# Designing a minibinder against LAMTOR5

The site on Ragulator complex protein LAMTOR5 posed a problem of mixed chemistry. Its helices and strands presented leucines, valines and isoleucines, interspersed with histidines, glutamines and charged side chains. A binder had to cover the nonpolar surface without stranding the neighboring polar groups, backbone included, away from both water and a hydrogen-bonding partner.

Target sequence: METTLEQHLEDTMKNPSIVGVLCTDSQGLNLGCRGTLSDEHAGVISVLAQQAAKLTSDPTDIPVVCLESDSGNVMIQKHDGITVAVHKMAS

Starting minibinder, 80 residues: DNIKKRFNDIINGKGIPLIAGDESKFEEYASKNLEKLEAHYLIYILAYEGLGIKTKRFKKEIIKLKKAIIKLKKKLKKSQ

Here is the predicted structure of the unmutated complex.
Amino acid sequence: METTLEQHLEDTMKNPSIVGVLCTDSQGLNLGCRGTLSDEHAGVISVLAQQAAKLTSDPTDIPVVCLESDSGNVMIQKHDGITVAVHKMAS
Amino acid sequence: DNIKKRFNDIINGKGIPLIAGDESKFEEYASKNLEKLEAHYLIYILAYEGLGIKTKRFKKEIIKLKKAIIKLKKKLKKSQ
Repeated sequence: METTLEQHLEDTMKNPSIVGVLCTDSQGLNLGCRGTLSDEHAGVISVLAQQAAKLTSDPTDIPVVCLESDSGNVMIQKHDGITVAVHKMAS
Repeated sequence: DNIKKRFNDIINGKGIPLIAGDESKFEEYASKNLEKLEAHYLIYILAYEGLGIKTKRFKKEIIKLKKAIIKLKKKLKKSQ
């Protein structure tokens, strides 16, 4: 699992617009990260995704939180107990 | 396998976006749904303080949401 996840993180970072990635489990444990997203962000990202689920009324809807900033967008999605975050720079 | 799909979906814009700062959602919550109002507030706090995304828009939304939460809690307390 860890080797497979590390490969996926590495492949995602090959996109030149992607400057950070992070993945957590349902407990907020950092499963792996690269770039601008690091271990210190894992818990915050996990809780943020949990709160976003409260804002949708349809459980089949899988929200993607987009946090817009001058340094690009941080996009966060929780699905099936796994939360992923991607930091993408504006092109 | 699932994780690879999720990264691709996010990069390709698949999924239902929930963009922070949607004012139509604020008006819906502000007077009647404390749980959603608090969730919205916490999302902005986590982005601002936890992730260091310190935009003026997020700061303004944090202040607005905190005031709305205080007002709604007072209404609920008085109705007891």

All structures were computed, and each mutation's effect was deduced from a rating of the predicted interface rather than measured. A script chose the mutations, and every mutant was built on the running best and compared with it.

In the starting model, binder helix 1 lay across a target patch that included Leu5, Leu9, Val21 and Val84. The binder's strand paired with the target's backbone at Val64, and binder helix 3 ran along the target helix spanning His41 to Leu55.

## The strand and its flanking helices

Mutant 1 carried I16E, and computed binding went down sharply. Binder Ile16 had rested against target Asp61 while its backbone hydrogen-bonded to target Val64. With glutamate there, the binder could not be placed reliably. Repulsion from the target's aspartate was a plausible cause, as was the loss of a β-branched residue suited to a strand.

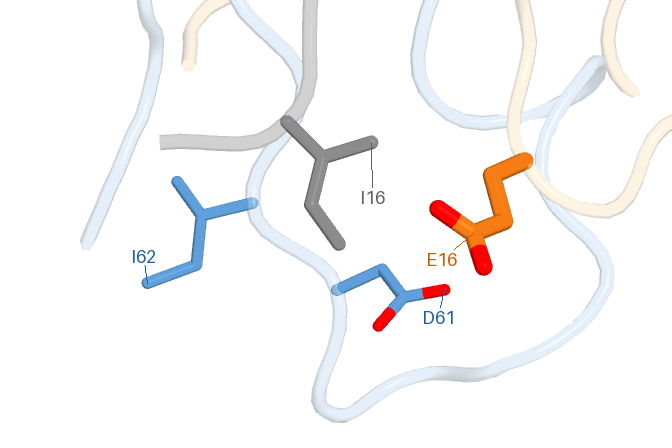
I16E, laid onto the earlier pose beside target Asp61 and Ile62, with the old side chain gray, the new one orange and target residues blue. Throughout, dashed lines are the polar contacts of just the one model drawn; the text counts only contacts that most of the models share.

Mutant 2 combined K36L with L46T and was strongly disfavored by the calculation. Binder Lys36 had touched target Leu55, and binder Leu46 had covered target Val44, Val47 and Leu48. No trustworthy complex emerged. A short, polar threonine seemed a poor cover for that nonpolar patch, although the effects of the two mutations could not be separated.

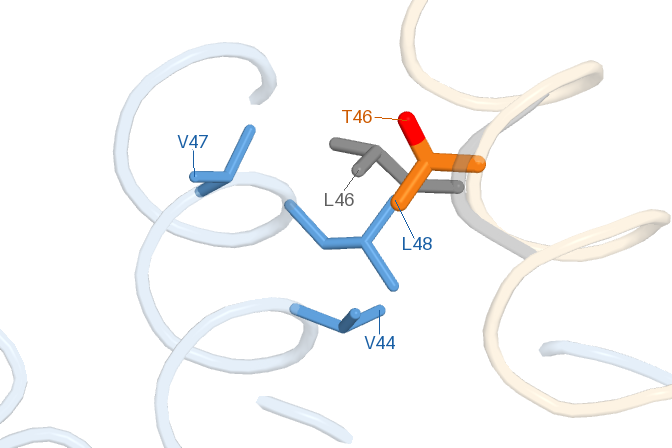
L46T with target Val44, Val47 and Leu48.

In mutant 3, I10F and L46M gave a predicted loss. Binder Met46 kept the same partners as the leucine. Binder Ile10 had contacted target Met75, Gln77, Val84 and Val86, whereas Phe10 gave up Gln77 and Val84 and reached target Val64. Binder Arg6 also left target Val84, suggesting that the ring had shifted helix 1. A new backbone hydrogen bond from binder Ile19 to target Cys66 did not rescue the design.

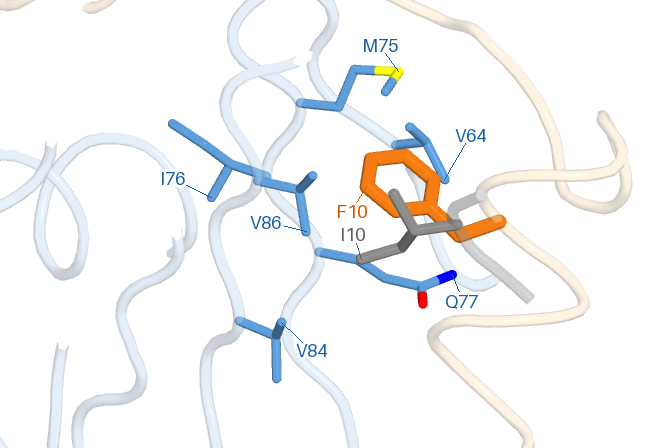
I10F among target Val64, Met75, Gln77, Val84 and Val86.

In mutant 4, I10A and L18I gave a predicted gain, and the pair entered the running best. Binder Ala10 touched only target Val84, while nearby binder Phe7 exchanged target Thr12 for Leu5 and Cys23. Binder Ile18 kept the leucine's contacts with target Ala52, Leu55 and Pro63, and its backbone now bonded to target Cys66 as well as Val64. The small alanine may have let helix 1 settle, or the β-branched isoleucine may have steadied the strand pairing. Neither was tested alone.

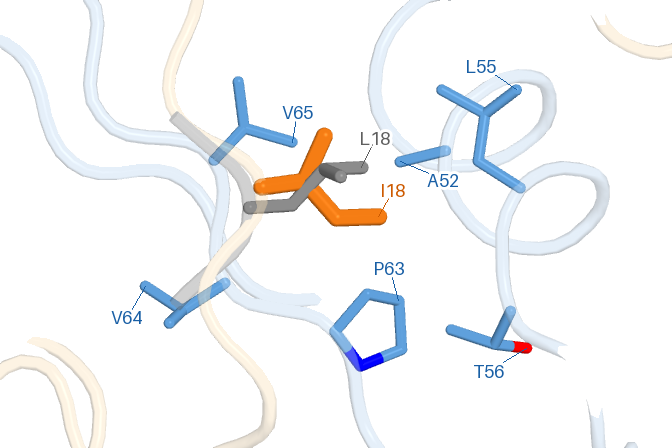
L18I with target Ala52, Leu55, Pro63, Val64 and Val65.

Mutant 5 introduced Y29K and A47V, and the modelled interaction got much weaker. Binder Tyr29 had lain against target Leu55, and binder Ala47 against target Leu67. The mutant's placement was too uncertain to read new contacts. Lysine may have been an inadequate substitute for the aromatic ring, and valine, bulkier and less suited to a helix than alanine, may have crowded a close fit.

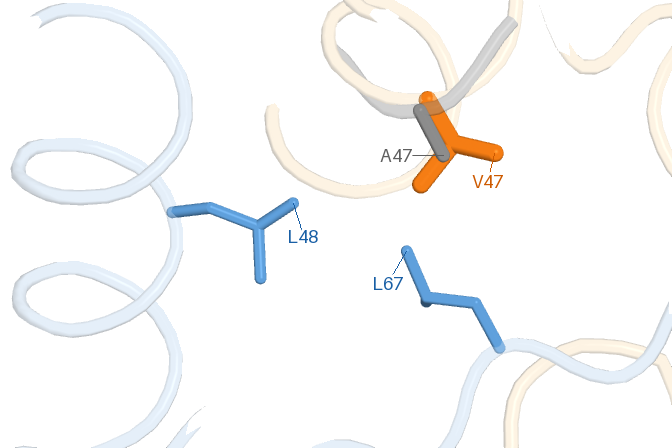
A47V near target Leu48 and Leu67.

With I18L and F58V, mutant 6 saw computed binding go down. The restored binder Leu18 lacked the backbone bond to target Cys66 and the contact with target Ala52. Binder Phe58 had reached target Leu67, but the shorter valine found no consistent partner. Helix 1 also lost contact with target Leu5, Cys23 and, through binder Ala10, Val84. This fitted a preference for isoleucine at position 18, though removing the ring could also have caused the loss.

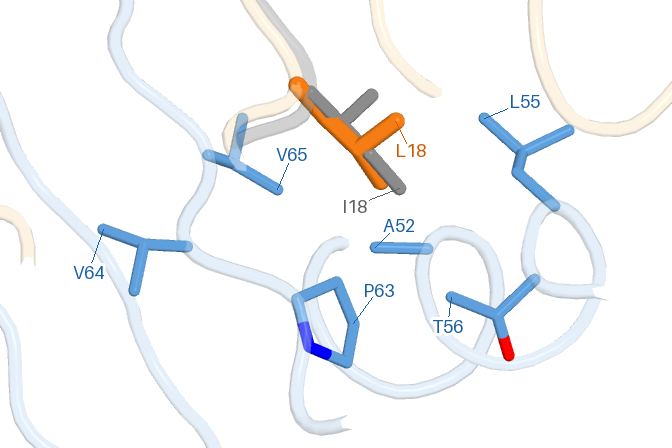
I18L with target Ala52, Leu55, Pro63, Val64 and Val65.

Mutant 7 applied I16E to the running best and produced a large predicted loss. Binder Ile16 by then made backbone hydrogen bonds to target Ile62 and Val64, still beside target Asp61. Glutamate again left the binder without a dependable position, so the unsuitability of this acid held in both backgrounds.

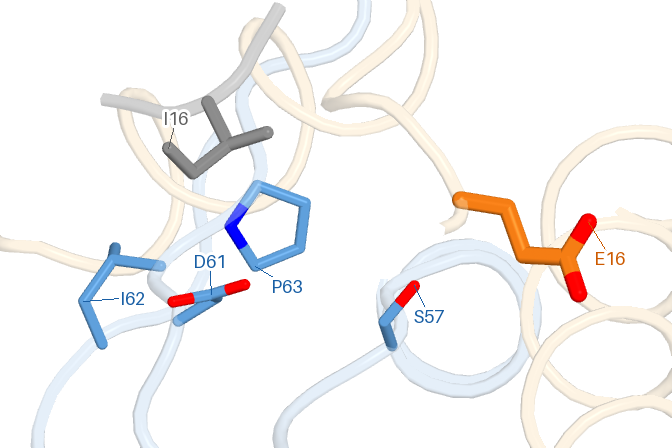
I16E laid onto the earlier pose, near target Ser57, Asp61, Ile62 and Pro63.

## The contact faces of helices 1 and 3

Mutant 8 paired I3V with I43T, and the calculation strongly disfavored it. Binder Val3 touched target His8 just as isoleucine had. Binder Ile43 had spanned target Leu48, Gln51 and Ala52, but Thr43 reached only Leu48, and binder Ile18 lost target Ala52 too. The contacts pointed to thinner nonpolar packing along the target helix as the likelier cause, without clearing I3V.

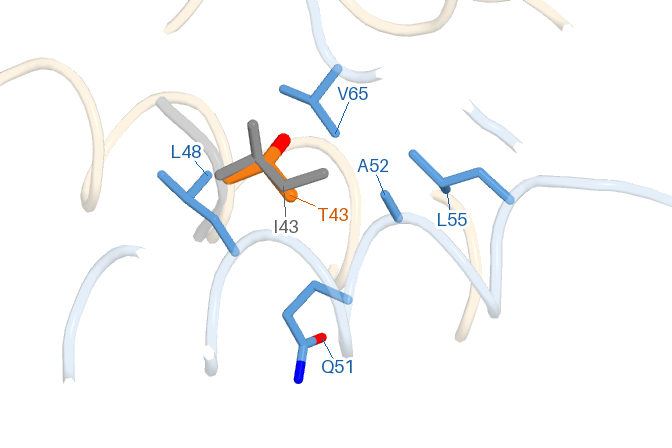
I43T facing target Leu48, Gln51 and Ala52.

F7M and G13E, in mutant 9, made the modelled interaction far weaker. Binder Phe7 had nestled among target Leu5, His8, Leu9, Val21, Cys23 and Val84, while binder Gly13 had only grazed target Val64 and Met75. The prediction settled on no clear arrangement. A flexible methionine may have filled the ring's pocket poorly, or the loop may have needed glycine's small size and backbone freedom.

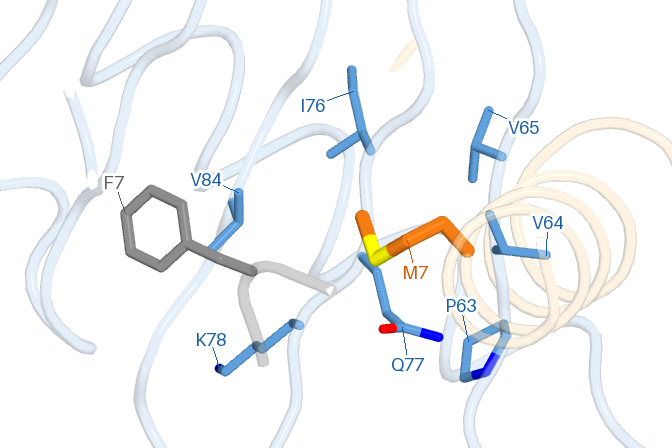
F7M laid onto the earlier pose, with target residues including Val64, Ile76, Gln77 and Val84.

K36E and H40F, in mutant 10, made the modelled interaction stronger, and both were carried forward. These helix 3 positions each contacted target Leu55 before and after. Phenylalanine plausibly gave that leucine a more nonpolar neighbor, and glutamate may have suited nearby target Lys54, although no salt bridge between them appeared. Elsewhere, binder Asp1 gained a hydrogen bond to target His8, and binder Ile16 and Ile19 reached target Thr56 and Glu68, respectively. The gain belonged to the pair, and came despite a lost salt bridge between binder Arg57 and target Glu68.

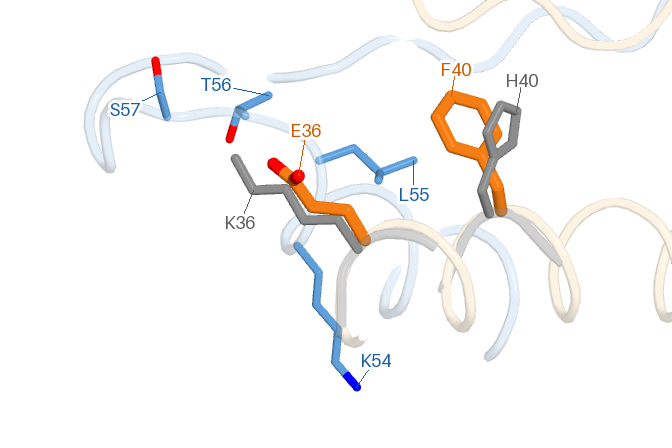
K36E and H40F beside target Lys54, Leu55, Thr56 and Ser57.

For mutant 11, which bore F7R and L51S, computed binding fell steeply. Binder Phe7 had occupied its largely nonpolar pocket, and binder Leu51 had covered target His41, Val44 and Ile45. No credible binding mode remained. Burying a charged arginine or a polar serine costs favorable interactions with water, so either mutation could have been responsible.

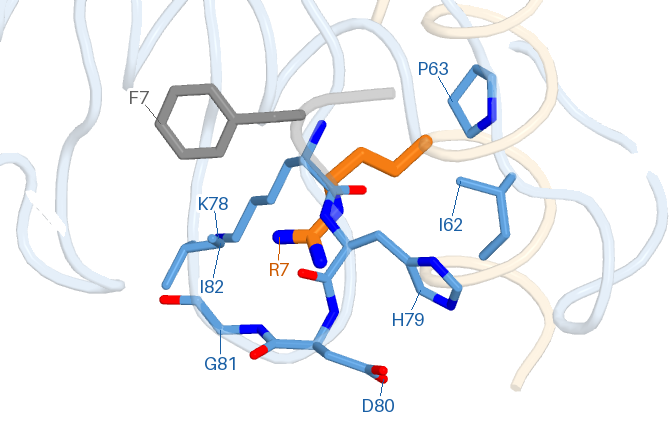
F7R laid onto the earlier pose, with target residues including Lys78, His79, Asp80 and Ile82.

## The strand and its adjoining loops

Mutant 12 contained only G15A and brought a large predicted loss. Binder Gly15 had lightly brushed target Ile62, Val64 and Gln77, and alanine made firmer contact with Val64. Contacts along helix 1 also changed: binder Asp1 and Lys4 left target His8, and binder Phe7 traded target Leu5 for Thr12 and Val86. The added methyl group may have altered the loop's shape or its approach to the target, displacing the helix.

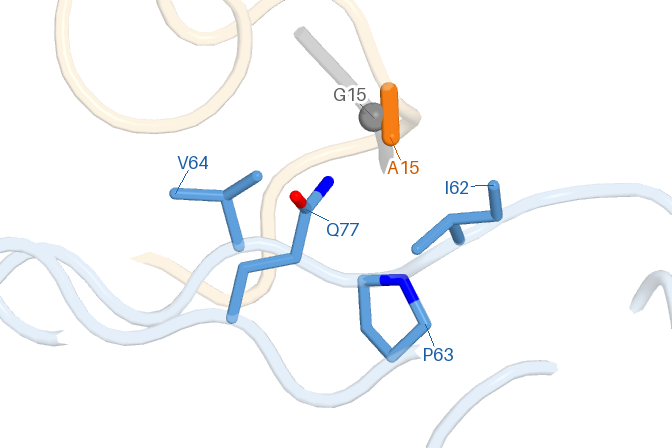
G15A near target Ile62, Pro63, Val64 and Gln77.

Mutant 13, with I16F and E36L, was heavily disfavored by the calculation. Binder Phe16 retained the contacts with target Thr56 and Asp61 along with the backbone pairing, and binder Leu36 still met target Leu55. Binder Asp1 lost its bond to target His8, and binder Ala39 its contact with target Gln51. These modest changes did not explain so large a loss.

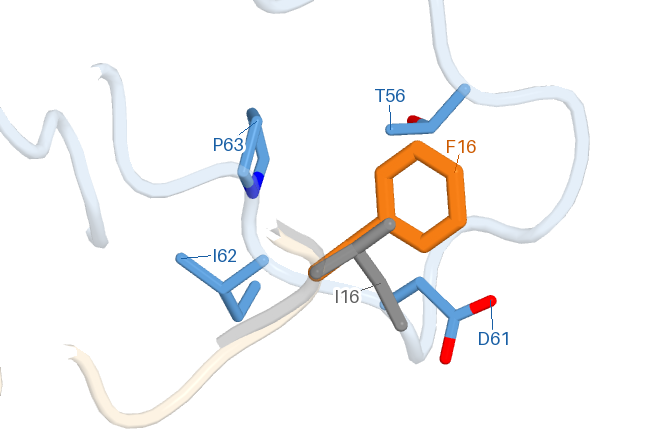
I16F with target Thr56, Asp61, Ile62 and Pro63.

Mutant 14 contained only D22E and was favored by the calculation, becoming the running best. Both aspartate and glutamate at this binder loop position made only glancing contact with target Glu68. The mutation kept the charge and added a methylene group, and the contacts offered no explanation for the gain.

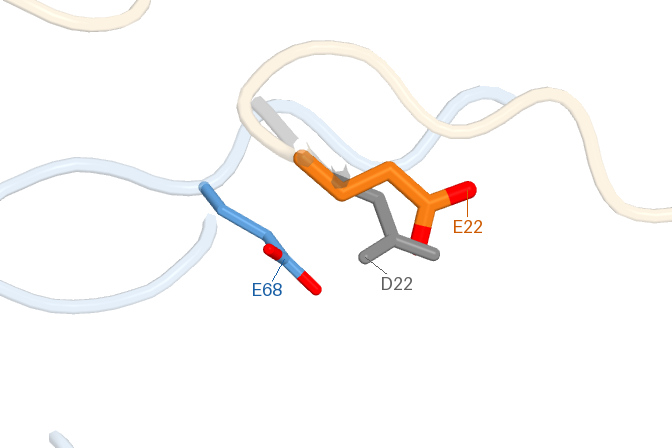
D22E beside target Glu68.

## Nonpolar pockets and the charged rim

When mutant 15 combined F7V and L51W, computed binding went far down. Binder Val7 kept target His8, Leu9 and Val84 but no longer reached Leu5, Val21 or Cys23. Binder Trp51 retained the leucine's partners and added target Leu37 and Val74. An underfilled pocket at position 7 was a reasonable reading, though the bulky tryptophan might have imposed strain despite its wider reach.

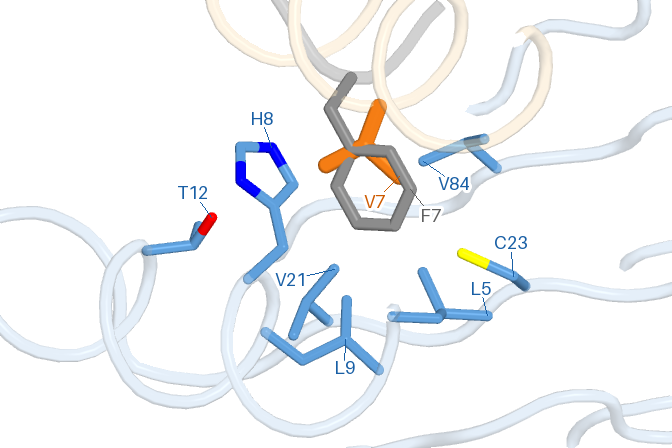
F7V among target Leu5, His8, Leu9, Val21, Cys23 and Val84.

I16K and E35K gave mutant 16 a much weaker modelled interaction. Binder Lys16 preserved the backbone pairing and touched target Asp61, but it formed no salt bridge and lost target Thr56. Binder Glu35 had leaned on target Lys54, whereas Lys35 made no lasting contact, perhaps because like charges repelled. At least in this pairing, placing a positive charge beside the target's aspartate did not pay.

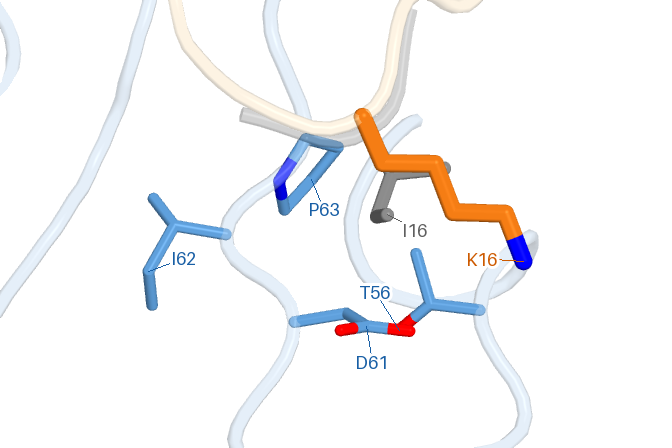
I16K with target Thr56, Asp61, Ile62 and Pro63.

Mutant 17 carried E35P and E36L, and the result was a large predicted loss. Binder Glu35 and Glu36 had contacted target Lys54 and Leu55, respectively. The binder now docked differently, with Pro35 against target Ile82 and Leu36 just skimming target Leu31. Proline, which lacks a backbone amide hydrogen, may have disturbed helix 3, and removing both acids may have made this face a poorer match for target Lys54.

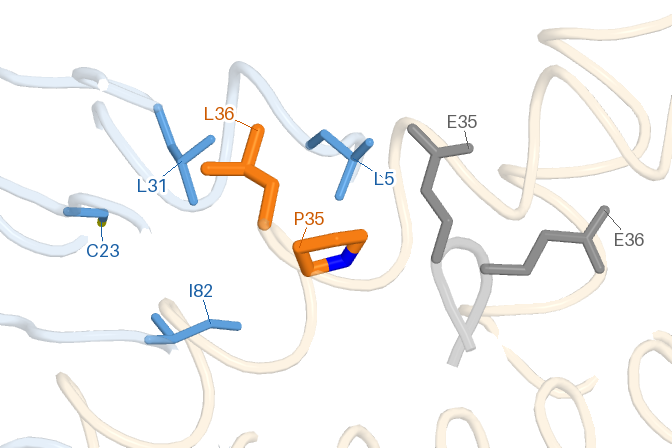
E35P and E36L, with the old binder laid onto the new pose near target Leu5, Cys23, Leu31 and Ile82.

## The whole interface

The best design overall was mutant 14, which carried I10A, L18I, D22E, K36E and H40F. Its predicted binding was far stronger than that of the starting design.

Final sequence: DNIKKRFNDAINGKGIPIIAGEESKFEEYASKNLEELEAFYLIYILAYEGLGIKTKRFKKEIIKLKKAIIKLKKKLKKSQ

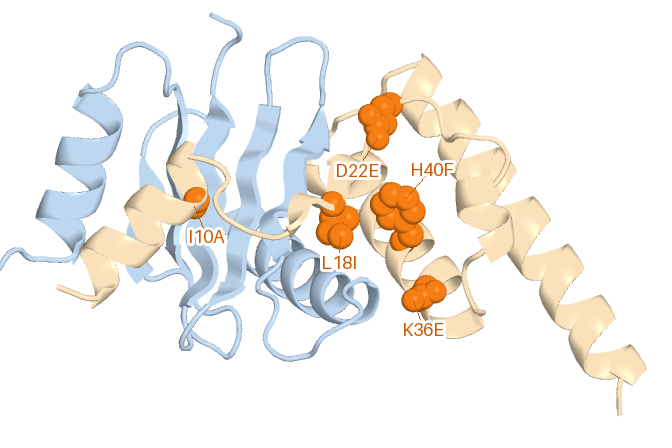
The final complex, with the target pale blue, the binder pale orange and side chains that differ from the start shown as orange spheres.

The predictions favored a paired strand flanked by helices with nonpolar faces. On binder helix 1, aromatic Phe7 filled the pocket around target Leu9 and Val21, a small Ala10 sat beside it, and Arg6 supplied polar bonds to target His79 and Asp80. On the binder's strand, Ile16, Ile18 and Ala20 paired with the target backbone from Ile62 to Glu68, and the best designs had β-branched, nonpolar side chains at 16 and 18. On binder helix 3, aliphatic Ile43, Leu46 and Leu51 covered the target helix, small Ala47 met target Leu67, and Glu35, Glu36 and Phe40 bordered target Lys54 and Leu55.

The clearest things to avoid, each tested alone, were glutamate at binder position 16 and even an alanine in place of binder Gly15. Paired mutations argued less directly against replacing binder Phe7, putting small polar residues at 43, 46 or 51, or placing leucine at 36 and lysine or proline at 35. Extra bulk or added local contacts did not reliably raise computed binding. The predictions preferred side chains that fitted their patch while leaving the strand and both helices seated.